Redesigning a nanobody against an Oliverunavirus protein

The target is a putative signal peptide protein from Oliverunavirus: MKFIIALIIGVLYAGNVTAQNQYVSTDNYGGLVHQYIEAAEILEEFQTLVVFDKACVSACTIYLSTEYTFPKCMKKGTIFGFHKPRFTKDTKVKDQNYLDLMIRAMWNSYPQPIKDYLTIHGWPEGNKYTIMLDKDMEGVLPYC

The starting nanobody, numbered sequentially along its chain, is: EVQLVESGGGLVQAGGSLRLSCVASGINLYDSLIAWYRQPPGNERDWVATIVGRLKLYADSVKGRFTVSRDNAKNTLYLQMNSLEPEDTATYYCWDYNNTIWGQGTLVTVSS

Folding the sequences together gives this model.
């Protein structure tokens, strides 16, 4: 339990939370999927504005889910990096069915323009990423 | 100790609705990958729906008729089943992938 609690706190406090209910996600290269889900639940509860700055990669892209209604915007020049989730050292059960369902659930949650882009350019496994630049994301997010 | 307890099953006429509950203890549902499965009489268990956080996925056979949802305050998952058909008759189970545990099941019978 200690990593989960510490990483949840770390994910939220890695950005700036302002008095106007704002969280700045700067150079966010992801981490454990379940921790980003827990963070997204908190952001949803408070309807925190999420500001994407510089990079949002891997598990960070959970914040782009259409199932989460917290407001979102991006700073100019922000890149978004996508790859399929994979087992981590903290995964208790390394069941391929579990991973397949997680992959499908994440896909289902992405906005359609992201799905279209990944269909054309790939949604890789492992250490590779498909990158969307801020210009590619204009149909998904407003600029701040 | 992780425990899942399903309830809300019963007898319902075709076209009717039921809401199933899965009450969890020993885990926080908001970050768990939980699935609903069903086992029709004399058949294998079939996947119905999956939820993790707010991310949801449904089997084609129930899409548009069933809705999965979560109440964090009650640590409870729901399966709202609408437009029920006799083919939906089954024992419904919730399953926690993280802890590899089933609930006891709740029987749903849909009559013509």
């Amino acid at each position: 339990m200690k990593f989960i609690i510490a990483l949840i706190i770390g994910v939220l406090y890695a950005g700036n939370v302002t008095a106007q209910n704002q969280y700045v996600s700067t150079d966010n290269y992801g981490g454990l999927v379940h921790q980003y889900i827990e963070a997204a639940e908190i952001l949803e509860e408070f309807q925190t504005l999420v500001v994407f700055d510089k990079a949002c990669v891997s598990a960070c892209t959970i914040y782009l889910s259409t199932e989460y209604t917290f407001p979102k915007c991006m700073k100019k020049g922000t890149i978004f990096g996508f790859h399929k989730p994979r087992f981590t050292k903290d995964t208790k059960v390394k069941d391929q069915n579990y991973l397949d369902l997680m992959i499908r659930a994440m896909w289902n949650s992405y906005p359609q323009p992201i799905k279209d882009y990944l269909t054309i350019h790939g949604w890789p496994e492992g250490n590779k990423y498909t990158i969307m630049l801020d210009k590619d994301m204009e149909g998904v997010l407003p600029y701040c | 100790e992780v425990q899942l307890v399903e309830s809300g099953g019963g007898l319902v006429q075709a076209g009717g609705s039921l809401r199933l509950s899965c009450v969890a203890s020993g885990i926080n549902l908001y970050d768990s990958l939980i699935a609903w499965y069903r086992q029709p009489p004399g058949n294998e268990r079939d996947w119905v729906a999956t939820i993790v956080g707010r991310l949801k996925l449904y089997a084609d056979s129930v899409k548009g008729r069933f809705t999965v949802s979560r109440d964090n305050a009650k640590n409870t998952l729901y399966l709202q089943m609408n437009s029920l058909e006799p083919e939906d008759t089954a024992t419904y189970y919730c399953w926690d992938y993280n802890n590899t545990i089933w609930g006891q099941g709740t029987l749903v019978t849909v009559s013509s």

All structures and outcomes here come from a structural model, so they are plausible predictions that no experiment has checked.

Problem: What does V52F/N99A, in CDR2 and CDR3, do to the starting nanobody?

Solution: It is predicted to strengthen binding, and the variant becomes the current lead. Binder V52 touches only target M102, whereas the larger F52 also reaches V33, H34 and I37. Position 99 makes no lasting contact before or after, so the ring's extra packing is the likelier cause, though the substitutions are not tested separately.

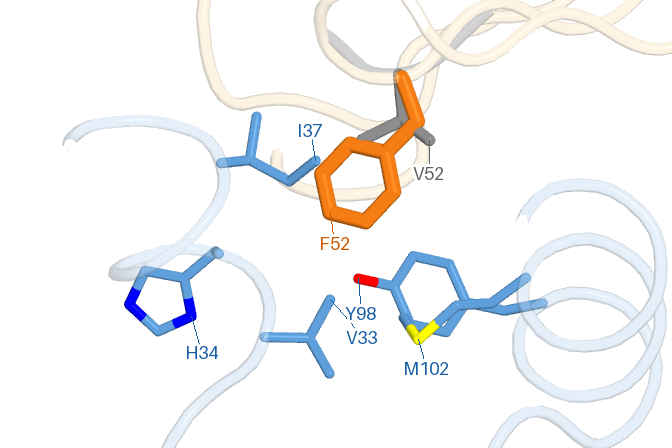
V52F near target V33, H34, I37 and M102, with the old side chain gray, the new one orange and target residues blue. Throughout, dashed lines are the polar contacts of just the one model drawn; only those that persist from model to model count as bonds in the text.

Problem: How does the current lead respond to K56S/Y97E, in CDR2 and CDR3?

Solution: The variant is a far poorer predicted binder and is dropped. In the lead, binder K56 has a backbone hydrogen bond with target N108, and binder Y97 lies against target Y98 and L101. The variant cannot be placed reliably on the target. A charge beside that nonpolar patch may be costly, but K56S could also contribute.

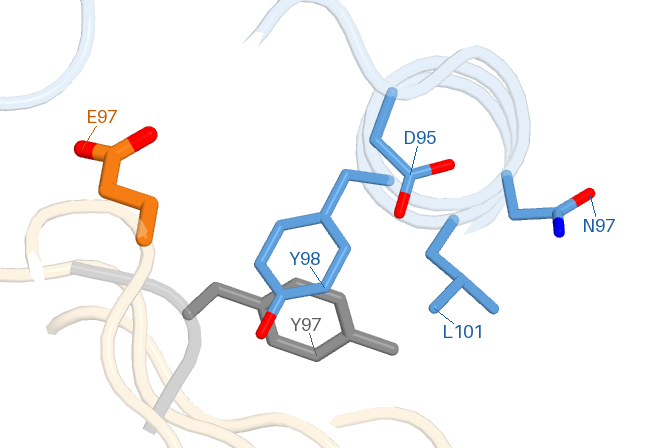
Y97E beside target D95, N97, Y98 and L101.

Problem: What happens when N98D turns a CDR3 amide into an acid?

Solution: Predicted binding weakens sharply, so the lead stands. Binder N98 only grazes target Y98, yet with aspartate the model finds no convincing arrangement. The two side chains are similar in shape, which points to the added charge, but so slight a contact does not explain the size of the loss.

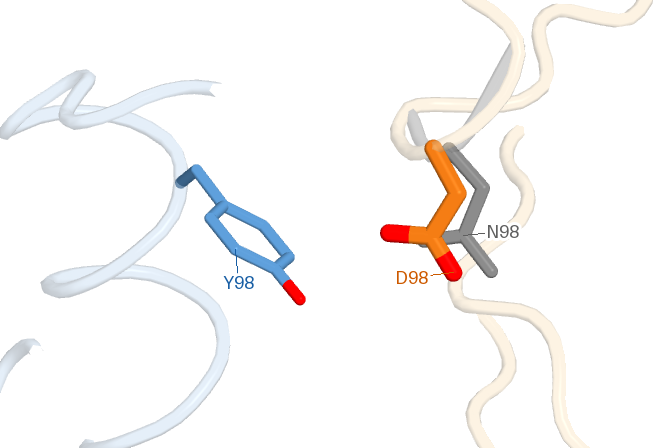
Binder substitution N98D next to target Y98.

Problem: What comes of L33A/L55E, which replaces leucines in CDR1 and CDR2?

Solution: The result is a much poorer predicted binder and is set aside. Binder L33 rests on target Y98, L101 and M102, while binder L55 nestles among target I37, Y68, A105, M106 and S109. The variant has no dependable modelled fit. Alanine probably gives up packing, and glutamate would bring a charge into largely nonpolar surroundings.

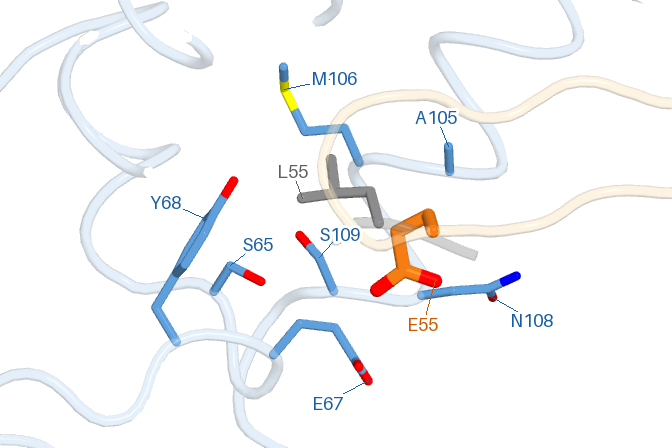
L55E among target Y68, A105, M106 and S109.

Problem: How do the larger CDR2 side chains of F52W/L55F fare?

Solution: They are predicted to weaken binding greatly, and neither is kept. Binder F52 and L55 occupy neighbouring patches and both touch target I37. Enlarging them together may crowd that space, although the variant's position is too uncertain to show it.

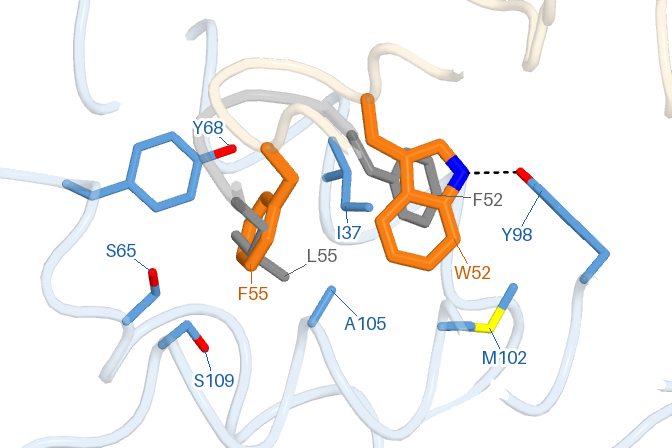
F52W/L55F with target I37, Y68, M102 and A105.

Problem: What is the effect of L55Q/L57W, both in CDR2?

Solution: This variant is a far poorer predicted binder, leaving the lead unchanged. The model cannot settle on how it docks. Glutamine would put a polar amide into the mostly hydrophobic site of binder L55, and tryptophan adds bulk where binder L57 meets target R104. Either could be responsible.

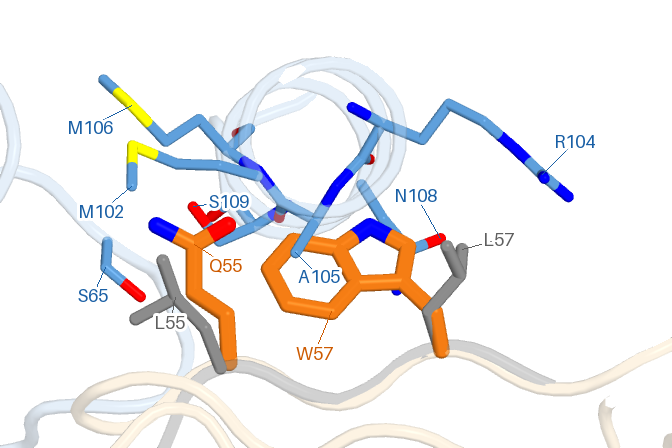
L55Q/L57W overlaid on the earlier design's pose, near target R104, A105, M106 and S109.

Problem: Where does L33Q/Y97I, in CDR1 and CDR3, take the design?

Solution: Binding is predicted to be much weaker, and the pair is discarded. Binder L33 and Y97 both cover target Y98 and L101, so this trial alters one patch from two sides. No trustworthy complex emerges. Poorer hydrophobic packing by glutamine is a reasonable guess, but its effect cannot be separated from that of isoleucine.

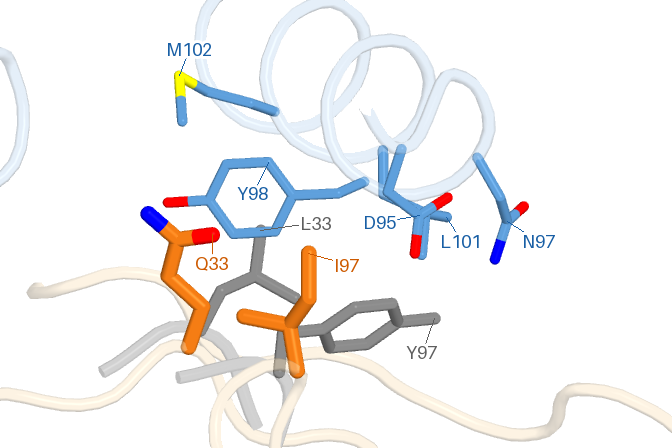
L33Q/Y97I overlaid on the earlier design's pose, near target Y98, L101 and M102.

Problem: What does the single CDR1 substitution L33M do?

Solution: Predicted binding is about the same, and the lead keeps leucine. Methionine touches the same target residues, Y98, L101 and M102. A flexible hydrophobic side chain of similar size apparently does the same job.

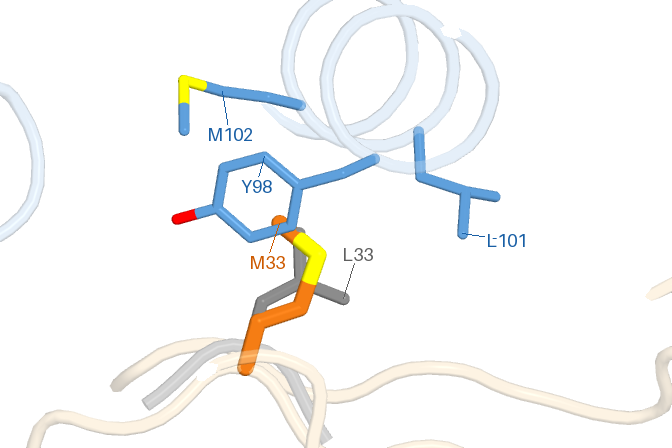
L33M against target Y98, L101 and M102.

Problem: Does lengthening a polar CDR3 side chain with T100Q make a difference?

Solution: The variant is a better predicted binder and takes over as the current lead. Binder T100 has no persistent contact, while Q100 just reaches target V93 and D95. Binder Y97 also gains contact with target D95. The longer amide plausibly suits this partly polar edge, although its own contacts are light and the benefit may be indirect.

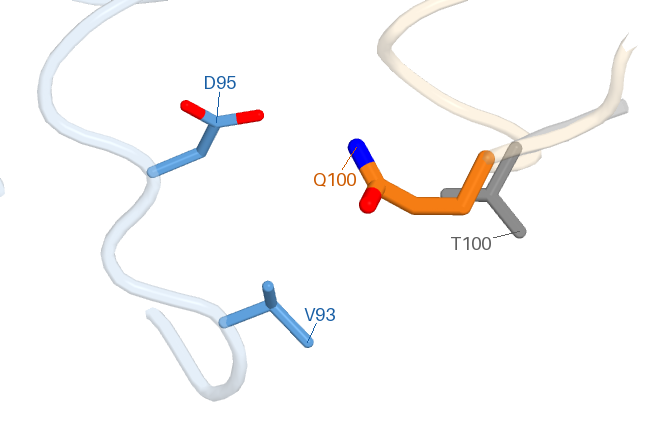
T100Q near target V93 and D95.

Problem: What happens with L55E alone, in CDR2 of the new lead?

Solution: It is predicted to weaken binding severely, so leucine stays. Binder L55 fits among target I37, Y68, A105, M106 and S109, whereas the glutamate variant finds no reliable placement. This trial isolates position 55, and the likely cost is stripping water from a carboxylate with no positive partner among those residues.

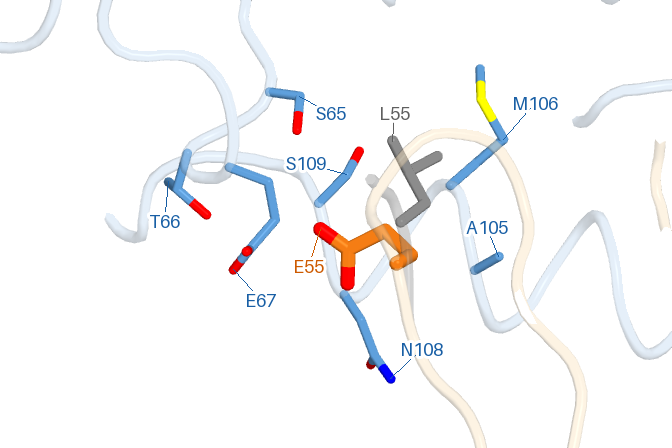
L55E near target S65, E67, A105, M106 and S109.

Problem: How does S32H/L57D, in CDR1 and CDR2, compare with the current lead?

Solution: It is a far better predicted binder, and both substitutions are carried forward. Binder L57 lies against target L101, R104 and A105. D57 keeps only the R104 contact but adds a salt bridge to it. Binder Y58 also gains a backbone hydrogen bond with R104, and binder Y97 now touches target N97. Position 32 has no steady contact in either form, so the charge pair is the more likely explanation, though a contribution from histidine remains possible.

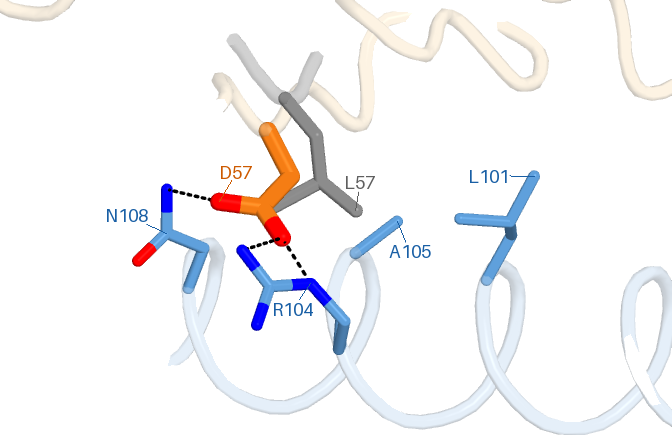
L57D beside target L101, R104, A105 and N108.

Problem: What follows from Y30E/F52L, which replaces aromatic rings in CDR1 and CDR2?

Solution: Predicted binding hardly changes, and the lead is retained. Binder Y30 hydrogen bonds to target E38 and leans on E38 and E41, while E30 touches only E41, a like charge. Binder L52 holds on to target I37 and M102 but loses V33 and H34. These look like losses, so the contacts do not explain the even result.

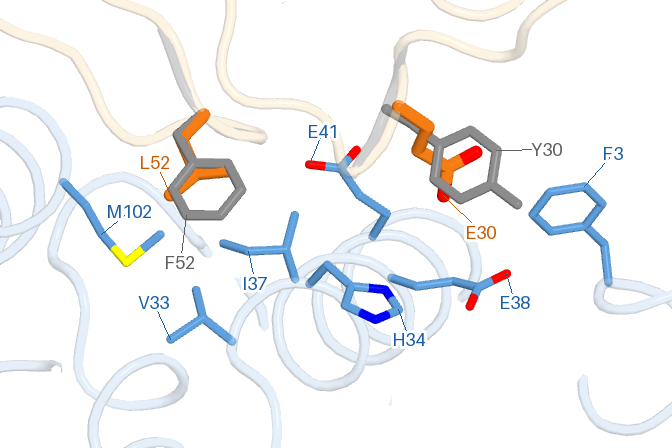
Y30E/F52L with target V33, H34, I37, E38, E41 and M102.

Problem: What if D57Y exchanges the CDR2 acid for an aromatic ring?

Solution: That gives a poorer predicted binder, so aspartate remains. Tyrosine hydrogen bonds to target R104 and lies against R104 and A105, but the salt bridge is gone. R104 also loses its contact with binder W47 and its backbone hydrogen bond with binder Y58. This single substitution suggests that a negative charge serves better here than added surface.

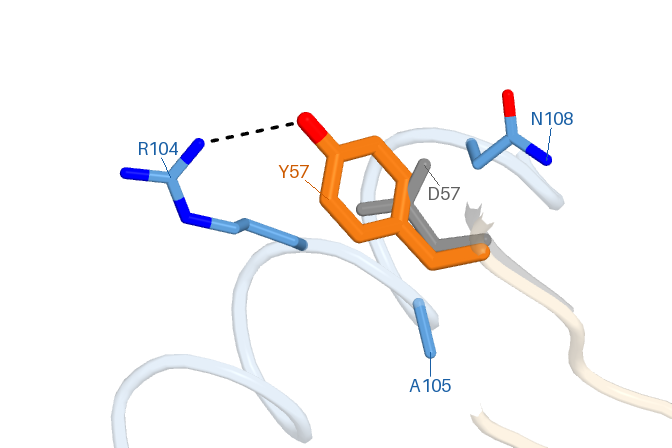
D57Y next to target R104, A105 and N108.

Problem: How does Y58W/Y97G, enlarging a CDR2 ring and removing one from CDR3, turn out?

Solution: The pair is predicted to strengthen binding and joins the current lead. Binder W58 keeps the backbone hydrogen bond with target R104. Binder Y97 covers target D95, N97, Y98 and L101, whereas G97 merely brushes Y98. Other residues step in, as binder framework residue Y37 hydrogen bonds to target N97, and binder W95 and N98 settle against target Y98. Glycine may give the loop room to repack, but neither substitution is tested alone.

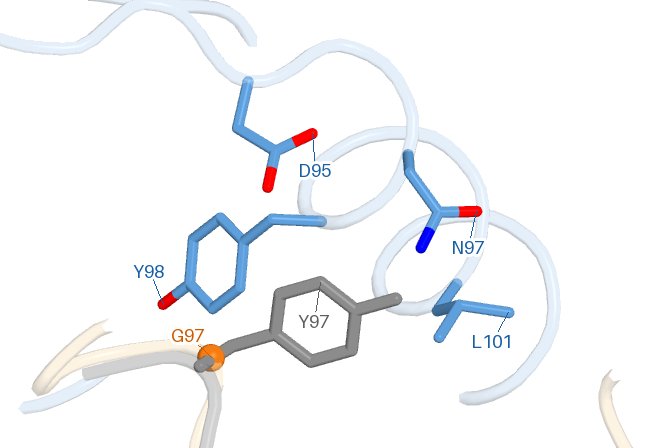
Y97G beside target D95, N97, Y98 and L101.

Problem: What do the hydrophobic exchanges L33W/L55I, in CDR1 and CDR2, bring?

Solution: They make a much poorer predicted binder and are not adopted. Binder W33 adds target A105 to its contacts, but binder I55 loses target I37, Y68 and M106, touching only S65, A105 and S109. Binder D60 gains a salt bridge with target R104, while binder Y37, F52 and K56 lose their links to target N97, M102 and N108, respectively. The bulky ring, isoleucine's different branching or both may shift the interface.

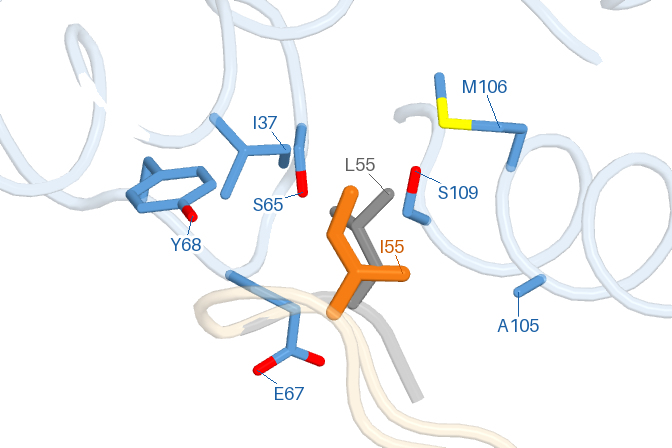
L55I among target I37, S65, Y68, A105, M106 and S109.

Problem: How does the CDR2 combination F52W/L55Q perform?

Solution: Predicted binding is far weaker, and the lead holds. Binder W52 leaves target H34 and extends to I62, A105 and M106, while binder Q55 retains only target S109. Binder R54 gains a salt bridge with target E41 but loses one with E44, along with backbone hydrogen bonds to E41 and Y68. Tryptophan seems to take over part of leucine's site without making up for its loss.

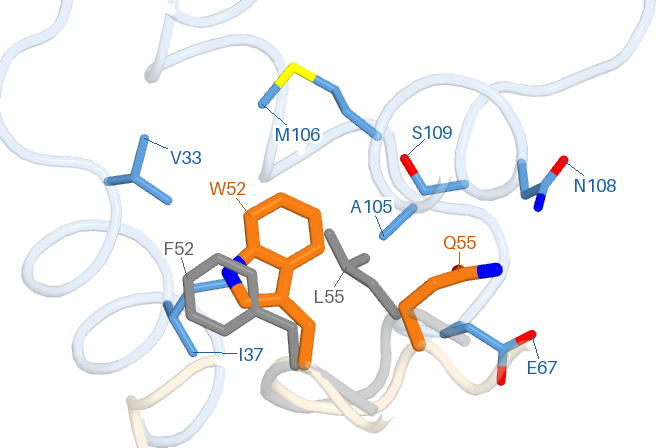
F52W/L55Q with target V33, I37, A105, M106 and S109.

Problem: What about L33F/L55Q, which pairs that glutamine with a CDR1 ring?

Solution: This is predicted to weaken binding by a wide margin and is left behind. Binder F33 keeps leucine's contacts with target Y98, L101 and M102. Binder Q55 loses target I37, Y68 and M106 and sits by A105, N108 and S109, while binder F52 parts from target H34. The contacts point to glutamine avoiding the hydrophobic site, though F33 may share the cost.

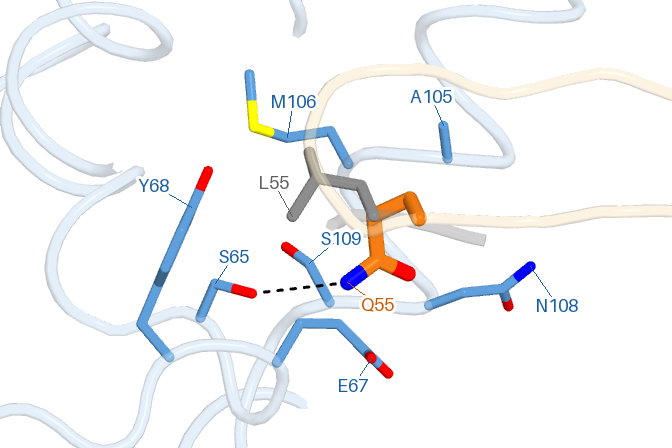
L55Q near target Y68, A105, M106, N108 and S109.

Problem: What results from G53R/L55Y, which adds a positive charge and a ring to CDR2?

Solution: The variant is a far poorer predicted binder and does not replace the lead. Binder G53 scarcely meets the target, whereas R53 touches target I37 and forms salt bridges with E38 and E41. Binder Y55 hydrogen bonds to target N108 and keeps A105, but gives up I37, Y68, M106 and S109. The new polar bonds may fail to repay the lost packing, or the loop may need glycine's flexibility.

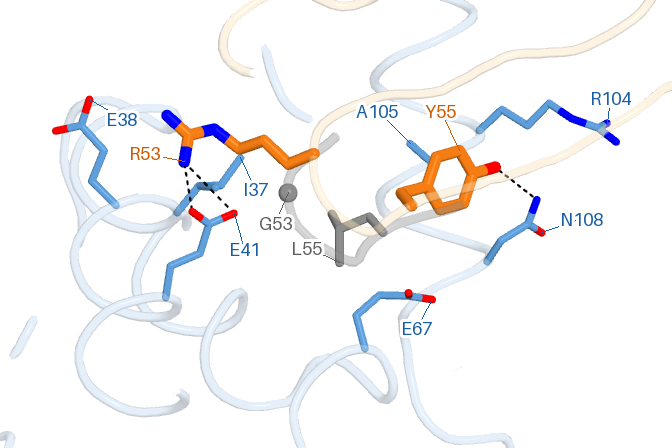
G53R/L55Y with target I37, E38, E41, A105 and N108.

The best design overall carries S32H/V52F/L57D/Y58W/Y97G/N99A/T100Q. It is a far better predicted binder than the starting nanobody, and its interface is modelled with confidence. Its sequence is: EVQLVESGGGLVQAGGSLRLSCVASGINLYDHLIAWYRQPPGNERDWVATIFGRLKDWADSVKGRFTVSRDNAKNTLYLQMNSLEPEDTATYYCWDGNAQIWGQGTLVTVSS

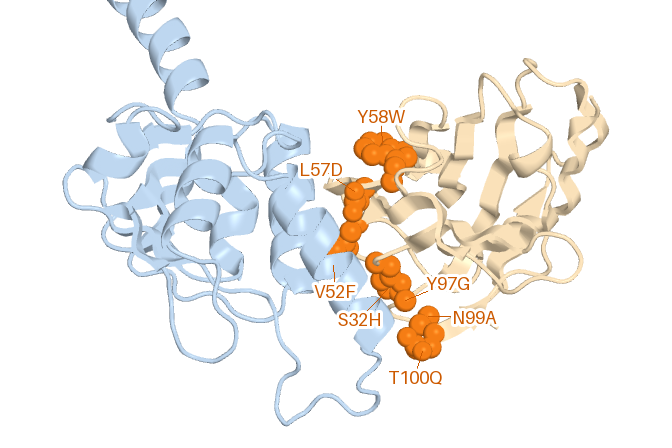
The whole final complex, with the target pale blue, the binder pale orange and side chains that differ from the start as orange spheres.

The predictions favor a hydrophobic centre built from binder positions 33, 52 and 55. Leucine is preferred at 55, against target I37, Y68, A105, M106 and S109. Every variant that replaces it fares far worse, although only glutamate is tested alone. Binder position 33 suits leucine or methionine against target Y98, L101 and M102. At binder position 52, phenylalanine spans target I37 and M102, and leucine appears to serve too.

Around that centre, the predictions favor complementary polar groups, most clearly aspartate at binder position 57 facing target R104. Binder R54 and R70 pair with target E44 and E41, though neither is varied. In CDR3, glutamine at 100 is favored near target D95. Binder position 97 needs no ring, at least alongside W58, when binder W95 and N98 cover target Y98.

The models argue against an acid at binder position 55 or 98, and against trading away the acid at 57. Paired substitutions also suggest caution with alanine, glutamine or aromatic rings at 33, and with tryptophan at 52. In these trials, new contacts elsewhere never rescue predicted binding once L55 is gone.